Client: One isoleucine stands out at this site, sitting on a target strand where the binder's second and fourth helices converge. The target is a DUF3558 domain-containing protein from Amycolatopsis, and the binder is an 87-residue minibinder.

The target sequence: MKPIATAAGAASILLVLTACSSPNGGQPAPASSNPPASSSNAASDVPKVPNPLDVAKYEQDPCSVLTQAQAAQAFNAVRNRKIAGNVAPVCTWNDSENSSLAIGLLPGQGGLATVYKNRSSTGYFEPAPSIDGYPAVFTNVLDNRSDGGCQVAVGVRADEAFTSSVILFKQSPSYGDPCSVALKAAGAALATIKAGA

The starting binder: MYDFDLDSDELTDEDVKKLYDLAEAYKKAGGPMDRLFKLILEKLSKEWKDLPKENRKEIKEILKGIYKDPKAMEDLPHLFTVLTFPK

Co-folded model of the target and the binder:
Amino acid sequence: MKPIATAAGAASILLVLTACSSPNGGQPAPASSNPPASSSNAASDVPKVPNPLDVAKYEQDPCSVLTQAQAAQAFNAVRNRKIAGNVAPVCTWNDSENSSLAIGLLPGQGGLATVYKNRSSTGYFEPAPSIDGYPAVFTNVLDNRSDGGCQVAVGVRADEAFTSSVILFKQSPSYGDPCSVALKAAGAALATIKAGA
Amino acid sequence: MYDFDLDSDELTDEDVKKLYDLAEAYKKAGGPMDRLFKLILEKLSKEWKDLPKENRKEIKEILKGIYKDPKAMEDLPHLFTVLTFPK
Repeated sequence: MKPIATAAGAASILLVLTACSSPNGGQPAPASSNPPASSSNAASDVPKVPNPLDVAKYEQDPCSVLTQAQAAQAFNAVRNRKIAGNVAPVCTWNDSENSSLAIGLLPGQGGLATVYKNRSSTGYFEPAPSIDGYPAVFTNVLDNRSDGGCQVAVGVRADEAFTSSVILFKQSPSYGDPCSVALKAAGAALATIKAGA
Repeated sequence: MYDFDLDSDELTDEDVKKLYDLAEAYKKAGGPMDRLFKLILEKLSKEWKDLPKENRKEIKEILKGIYKDPKAMEDLPHLFTVLTFPK
């Protein structure tokens, strides 16, 4: 080997350099390949929110977004805490195993349009079926779905979304399916918002 | 008891080290919390300057709150919420 500094044992750098050594001319292999499907859909992919919701109440009082019964039923919550935030007012719930759920409102952040704009730079992006007539996307900055985590973003206005984000500990019976828990909590939050509670 | 400088617009190497040490201490929580938090710290270190100022300020408040509470890792979903929508 290369002396200390050169990882130019070459092989590893060549993997990175397949994209770098992809001069504009050659069509290098797939290292720079690009999920062309996502590119081709960018302009038409942002789902519409035909029945926008007023969420200002929950931006001021995020823990009211789930009733006590809903939080218990959707997440087995035994406690909650409000976290004030200018970017994202949040309520956090915990179950008896100390797993956590956050429902966050994101005023002024552009809603699902921003999520779609950023989809190629996020940890994962996976459109979901609508929830009660509202568009939803599984997405997070890191992909921890195999590690008890999942986040879903739900569009409530053209320019606003809320998130349902969970981190489950291994002791949680739902650890292997955190996205179903995030969805269940999102559905409950939507039901509250739609009812005007 | 480390006190993050919330008036500063920086995430310092000392801030990151204290949070890294917290992740090691919380390793016994039974989930991948230390791995997950270390990945977050890596992402924040790389992208800090690209985040809007209001997001950076709120993230530092979250990180301080995580550090002050022995159950600090339970607030990670809040941090994810703030990180989902950088402008």

Consultant: That is target I167, touched by binder M33, P77 and F80. Binder helix 4 lies across the target's strands, helix 2 meets the loop around L142, and helix 3 meets the loop around V87. Every structure and binding effect we discuss is a computed prediction, with no measurement behind it. Each trial starts from the best design so far, the incumbent, and is compared with it.

Client: What does N55Q do in binder helix 3?

Consultant: It is predicted to stabilize the complex, and the variant becomes the incumbent. Glutamine keeps asparagine's contact with target V87 and adds a hydrogen bond to Q109, probably because the extra methylene extends the amide's reach. Elsewhere, binder P32, F80 and V82 gain packing, while E74 loses hydrogen bonds.

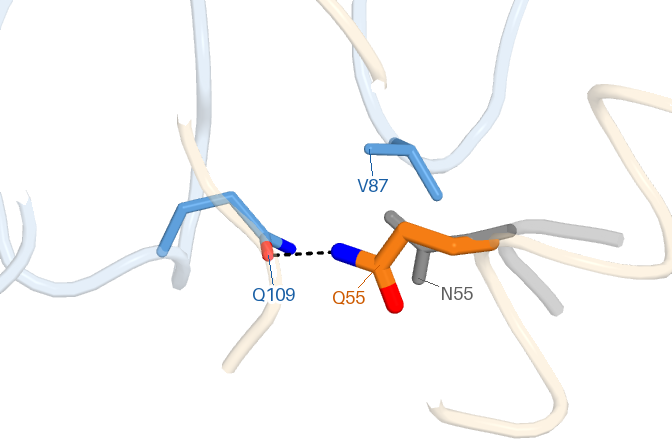
N55Q beside target V87 and Q109, with the old side chain gray, the new one orange and target residues blue. In every panel, a dashed line is a polar contact in that particular model; the text goes by what most predictions agree on, which may be fewer bonds.

Client: And L76F with L83F, in helix 4?

Consultant: The pair is predicted to destabilize the complex greatly. Position 76 loses its faint contact with target I167. The binder sits differently, with position 83 leaving target V141 for the pocket around L106 and V115, which binder F85 occupies in the incumbent. The new ring may compete for that pocket, though neither substitution is tested alone.

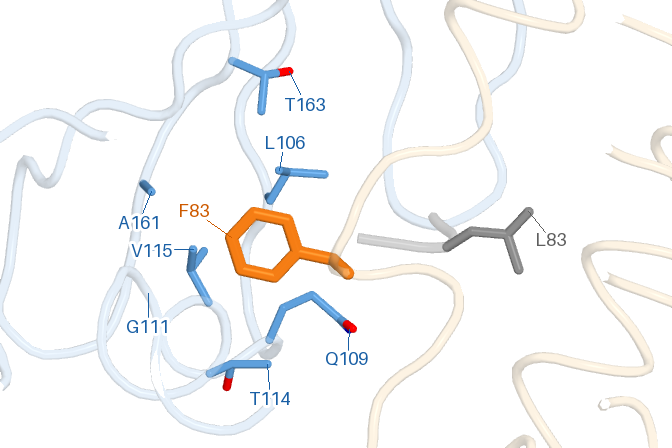
L83F near target L106, Q109, T114 and V115, with the old binder overlaid on the new pose.

Client: How about L36W in helix 2?

Consultant: This substitution is predicted to destabilize the complex. Leucine rests against target I167, whereas tryptophan lies against L142, N144 and D147 in the loop. Binder P32 also loses target I167, and binder L39 loses target L142. In this setting, the bulky ring seems to cost more hydrophobic packing than it supplies.

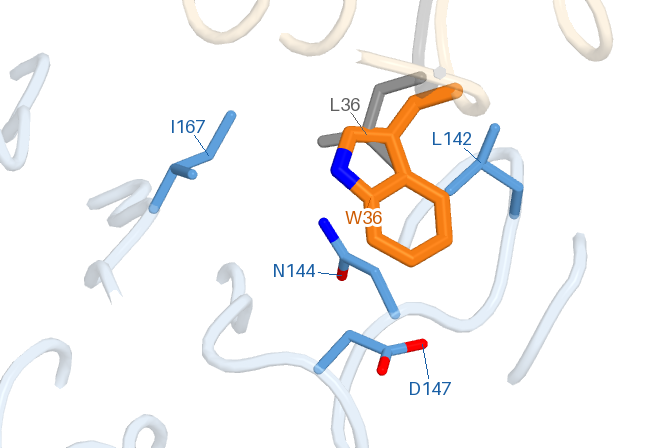
L36W among target L142, N144, D147 and I167.

Client: What if D34A, L36W and P77L come together?

Consultant: Together they are predicted to stabilize the complex, and all are carried forward. In helix 4, proline 77 touches target A102 and I167; leucine keeps those and also covers S100, L101, S165 and V166. Binder W36 meets target N144 and D147, while position 34 makes no lasting contact either way. Fuller nonpolar coverage of the strands is a plausible reason, but this trial does not isolate it.

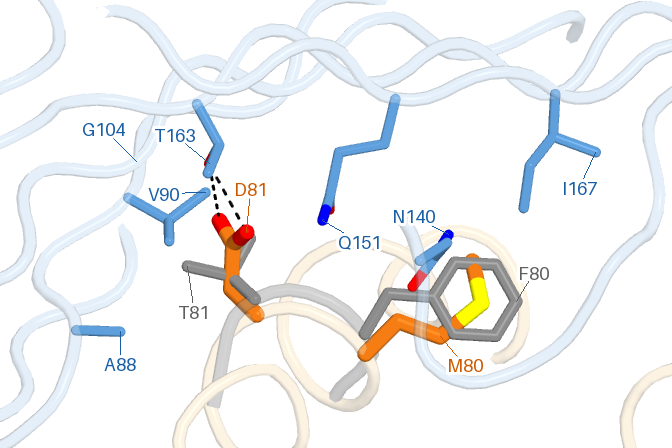
F80M and T81D near target V90, N140, T163 and I167.

Client: Those two, F80M with T81D in helix 4, belong earlier in the order, when the incumbent carries only N55Q. How do they fare against that design?

Consultant: They are predicted to destabilize the complex severely, and the binder shifts. Methionine keeps target N140 and V141 but gives up L142 and I167. Aspartate retains threonine's hydrogen bond to target T163 but loses A88 and L106. Removing a ring and placing a charge on a largely nonpolar surface could both contribute.

Client: And E58R with F80S, also on that N55Q design?

Consultant: They too are predicted to destabilize the complex greatly, leaving no reliable placement for the binder. Glutamate 58 hydrogen-bonds to the backbone of target N86, V87 and A88, an acceptor role arginine is unlikely to fill. Serine lacks the bulk that binder F80 lays against target V141, L142 and I167. Either loss might suffice.

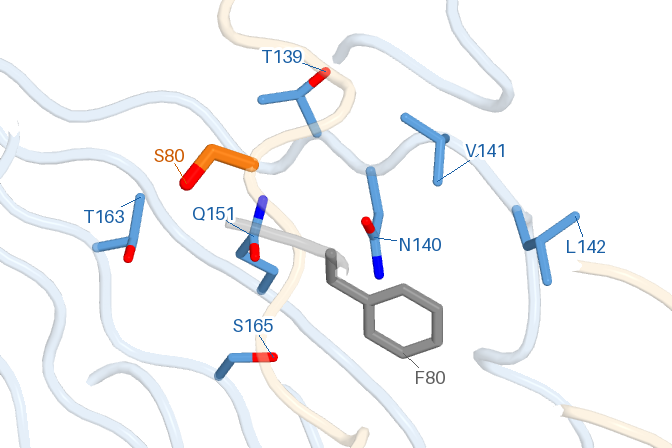
F80S near target N140, V141 and L142, overlaid on the earlier design's pose.

Client: So D34A, L36W and P77L follow those trials?

Consultant: Yes, and their predicted stabilization is likewise relative to N55Q alone. It comes despite binder P32 and F80 losing target I167, and binder T81 losing its hydrogen bond to target T163. That combination is now the incumbent.

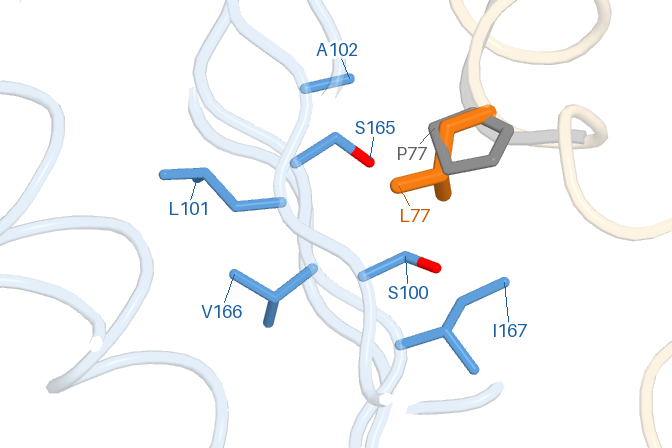
P77L against target S100, L101, A102, S165, V166 and I167.

Client: What about V16I in helix 1 with K43A in helix 2?

Consultant: The pair is predicted to stabilize the complex and joins the incumbent. Position 16 has no steady contact before or after, and alanine only grazes target V141, where lysine packs. Those contacts do not explain the gain. Helix 2 may settle better against the loop: binder P32 gains target D147, R35 bonds to the D143 backbone, and W36 gains L142, although binder M33 leaves I167 and F169.

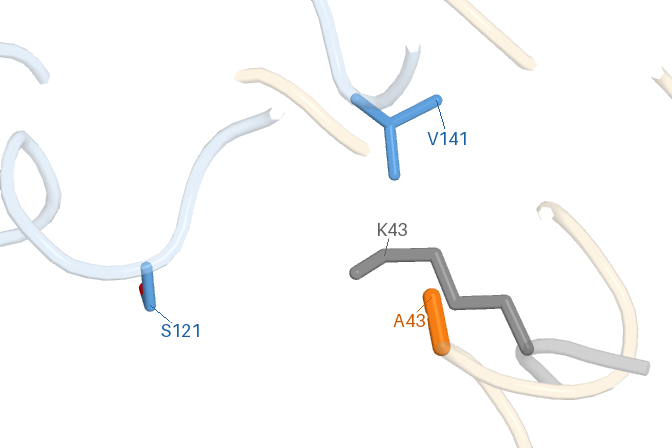
K43A beside target S121 and V141.

Client: How do E74V, L77R and L83F fare in helix 4?

Consultant: They are predicted to destabilize the complex sharply, and no dependable binding arrangement emerges. In the incumbent, binder E74 touches target T92, L77 covers the strands around A102, and L83 touches V141. Burying arginine's charge in leucine's place is a likely cost, but the other substitutions may share the blame.

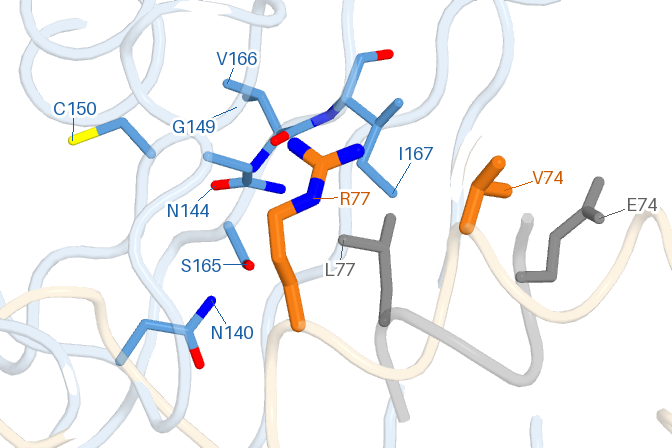
L77R and E74V near target S165, V166 and I167, overlaid on the earlier design's pose.

Client: And E58W alone, in helix 3?

Consultant: By itself it is predicted to destabilize the complex greatly. Tryptophan touches target V87 and A88, but glutamate's hydrogen bonds to the loop backbone vanish and the binder shifts. The loop probably offers backbone NH groups to a carboxylate, and an indole cannot accept those bonds in the same way.

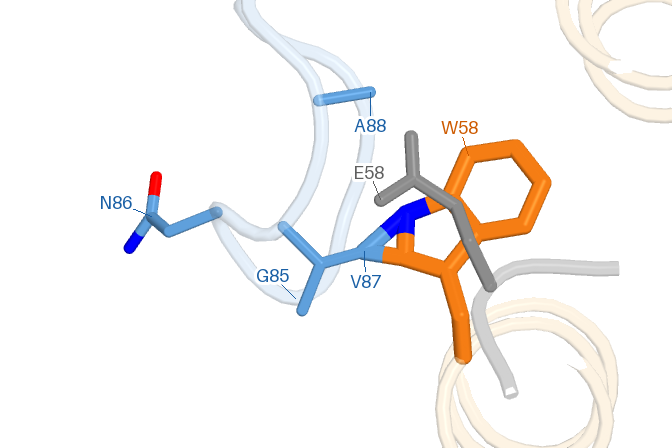
E58W at target G85, N86, V87 and A88.

Client: What does W36A do?

Consultant: It is predicted to destabilize the complex strongly. The incumbent's tryptophan now spans target L142, N144, D147 and I167 and hydrogen-bonds to D147, while alanine reaches only L142. Since L36W alone is unfavorable in the earlier design, the ring's value seems to depend on how its surroundings seat it.

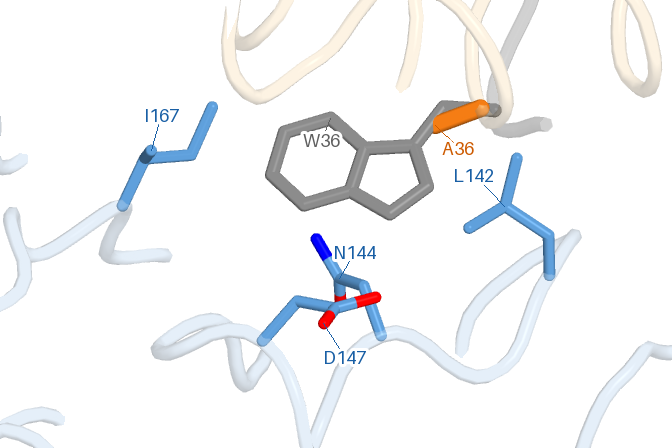
W36A among target L142, N144, D147 and I167.

Client: Suppose L39K in helix 2 accompanies E54Y and E58K in helix 3?

Consultant: That set is predicted to destabilize the complex by a wide margin, with the binder displaced. Position 39 goes from packing against target L142 to brushing it, and position 54 loses N86 and V87. Lysine 58 still touches V87 but makes no backbone hydrogen bonds. This fits a need for an acceptor there, though the other losses may matter too.

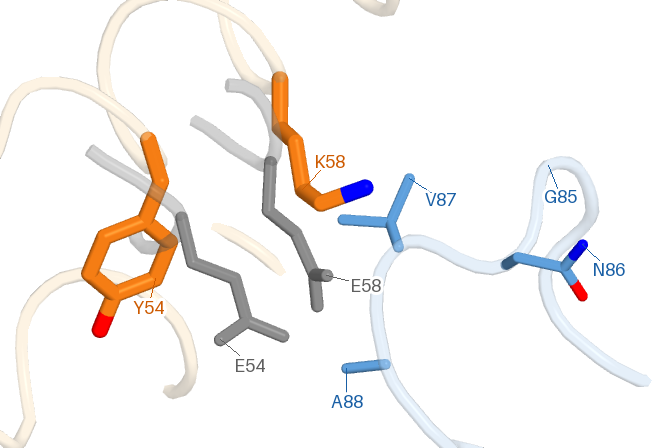
E58K and E54Y beside target G85, N86, V87 and A88.

Client: What happens with E74L, T81S and F85L?

Consultant: The trio is predicted to destabilize the complex greatly, and the binder adopts another pose. Binder F85, in the loop after helix 4, fills a pocket of target L106, Q109, G111, T114, V115 and A161; leucine keeps only L106. Serine 81 bonds to target N140 in place of T163 and lacks threonine's packing, while position 74 moves from T92 to S100 and I167. The smaller side chains at 81 and 85 may anchor the binder less well.

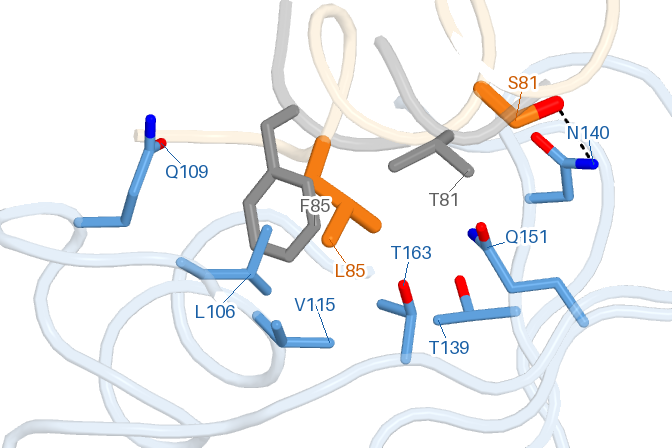
F85L and T81S near target L106, V115, N140 and T163.

Client: And W36P, L77P and H78F?

Consultant: These are predicted to destabilize the complex severely. Proline 36 keeps target I167 but loses the loop, and proline 77 gives up L101, A102 and V166. Phenylalanine 78 retains target I83 and V90 and adds V87, but cannot make histidine's hydrogen bond to the A88 backbone. The prolines might also strain their helices; these effects cannot be separated here.

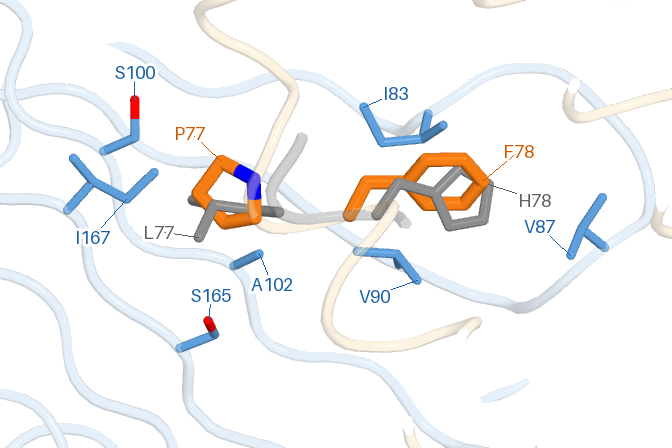
L77P and H78F near target I83, V90, A102 and I167.

Client: How about E54D, L77K and P86L?

Consultant: The combination is predicted to destabilize the complex markedly, with a large penalty and a shifted pose. The shorter aspartate only skims target V87, and position 86 loses its backbone hydrogen bond to target N118. Lysine 77 preserves leucine's contacts and even bonds to target S100. Preserved contacts can mislead, since burying a charge probably carries its own cost.

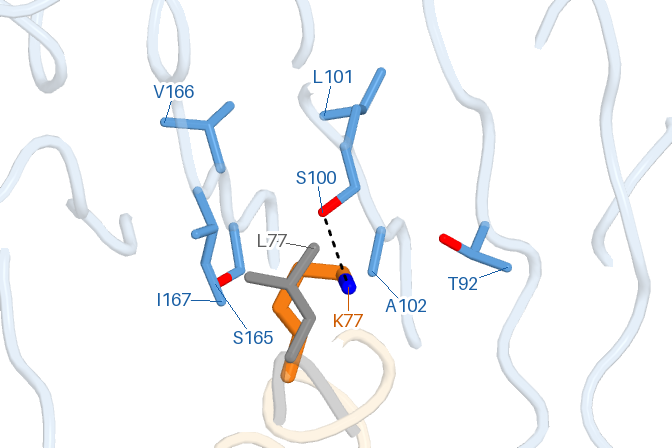
L77K against target T92, S100, A102, S165 and I167.

Client: What about E58Q, L77K and L83V?

Consultant: They are predicted to destabilize the complex greatly, and the binder's position is too uncertain to read contacts from. Glutamine removes the charge facing the target's V87 loop, lysine introduces one over the strands, and valine shortens the side chain facing target V141. Whether glutamine alone would be tolerated remains open.

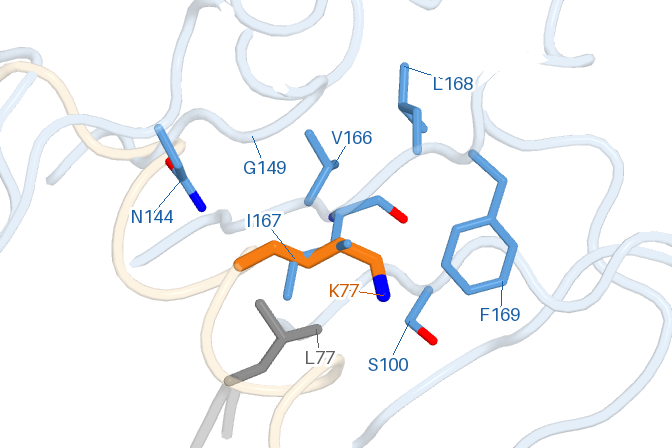
L77K near target S100, V166, I167 and F169, overlaid on the earlier design's pose.

Client: And P32H in helix 2, with M73H and T81M in helix 4?

Consultant: This trial is predicted to destabilize the complex, so the incumbent stays. Histidine 32 keeps target D147, while histidine 73 keeps F169 but loses I167. Methionine 81 gains target A102 and I103 at the expense of L106 and the hydrogen bond to T163. The new packing apparently fails to repay the losses, which include binder W36's bond to target D147.

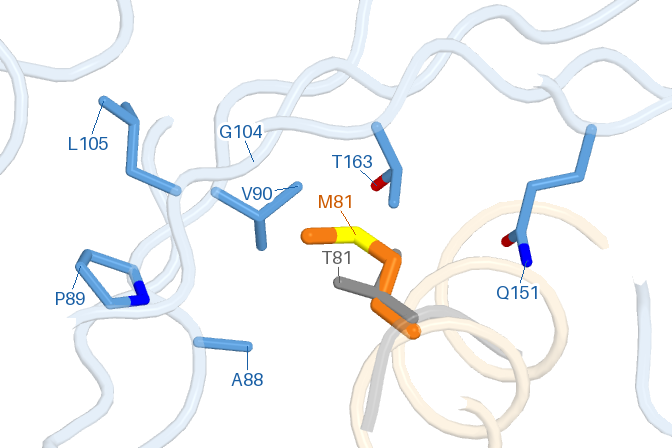
T81M near target V90, G104, Q151 and T163.

Client: Which design comes out best overall?

Consultant: The one carrying V16I, D34A, L36W, K43A, N55Q and P77L, which together are predicted to stabilize the complex greatly relative to the start. Its interface is modelled with confidence.

Its sequence: MYDFDLDSDELTDEDIKKLYDLAEAYKKAGGPMARWFKLILEALSKEWKDLPKEQRKEIKEILKGIYKDPKAMEDLLHLFTVLTFPK

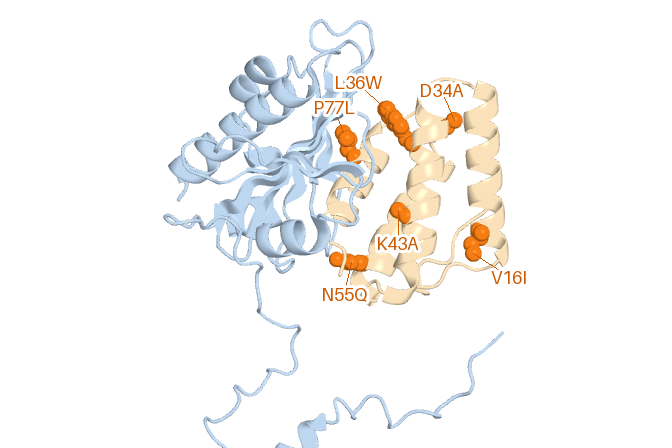
The whole final complex, with the target pale blue, the binder pale orange and side chains that differ from the start as orange spheres.

Client: What does this target want from a binder?

Consultant: Along helix 4, the predictions favor uncharged side chains on the strands: leucine at 77 over target A102 and I167, histidine at 78 bonding to the A88 backbone, and threonine at 81 bonding to T163. Phenylalanines at 80 and 85 cover target V141 and the L106 pocket, respectively. These preferences come from combined substitutions, so each is tentative.

Single substitutions give firmer support for glutamate at 58 against the target's N86 to A88 backbone, glutamine at 55 reaching Q109, and tryptophan at 36 once it is seated between L142, D147 and I167. The predictions argue against replacing binder E58, shrinking that seated tryptophan or the phenylalanines, putting charge at 77 or 81, and placing an aromatic ring at 83.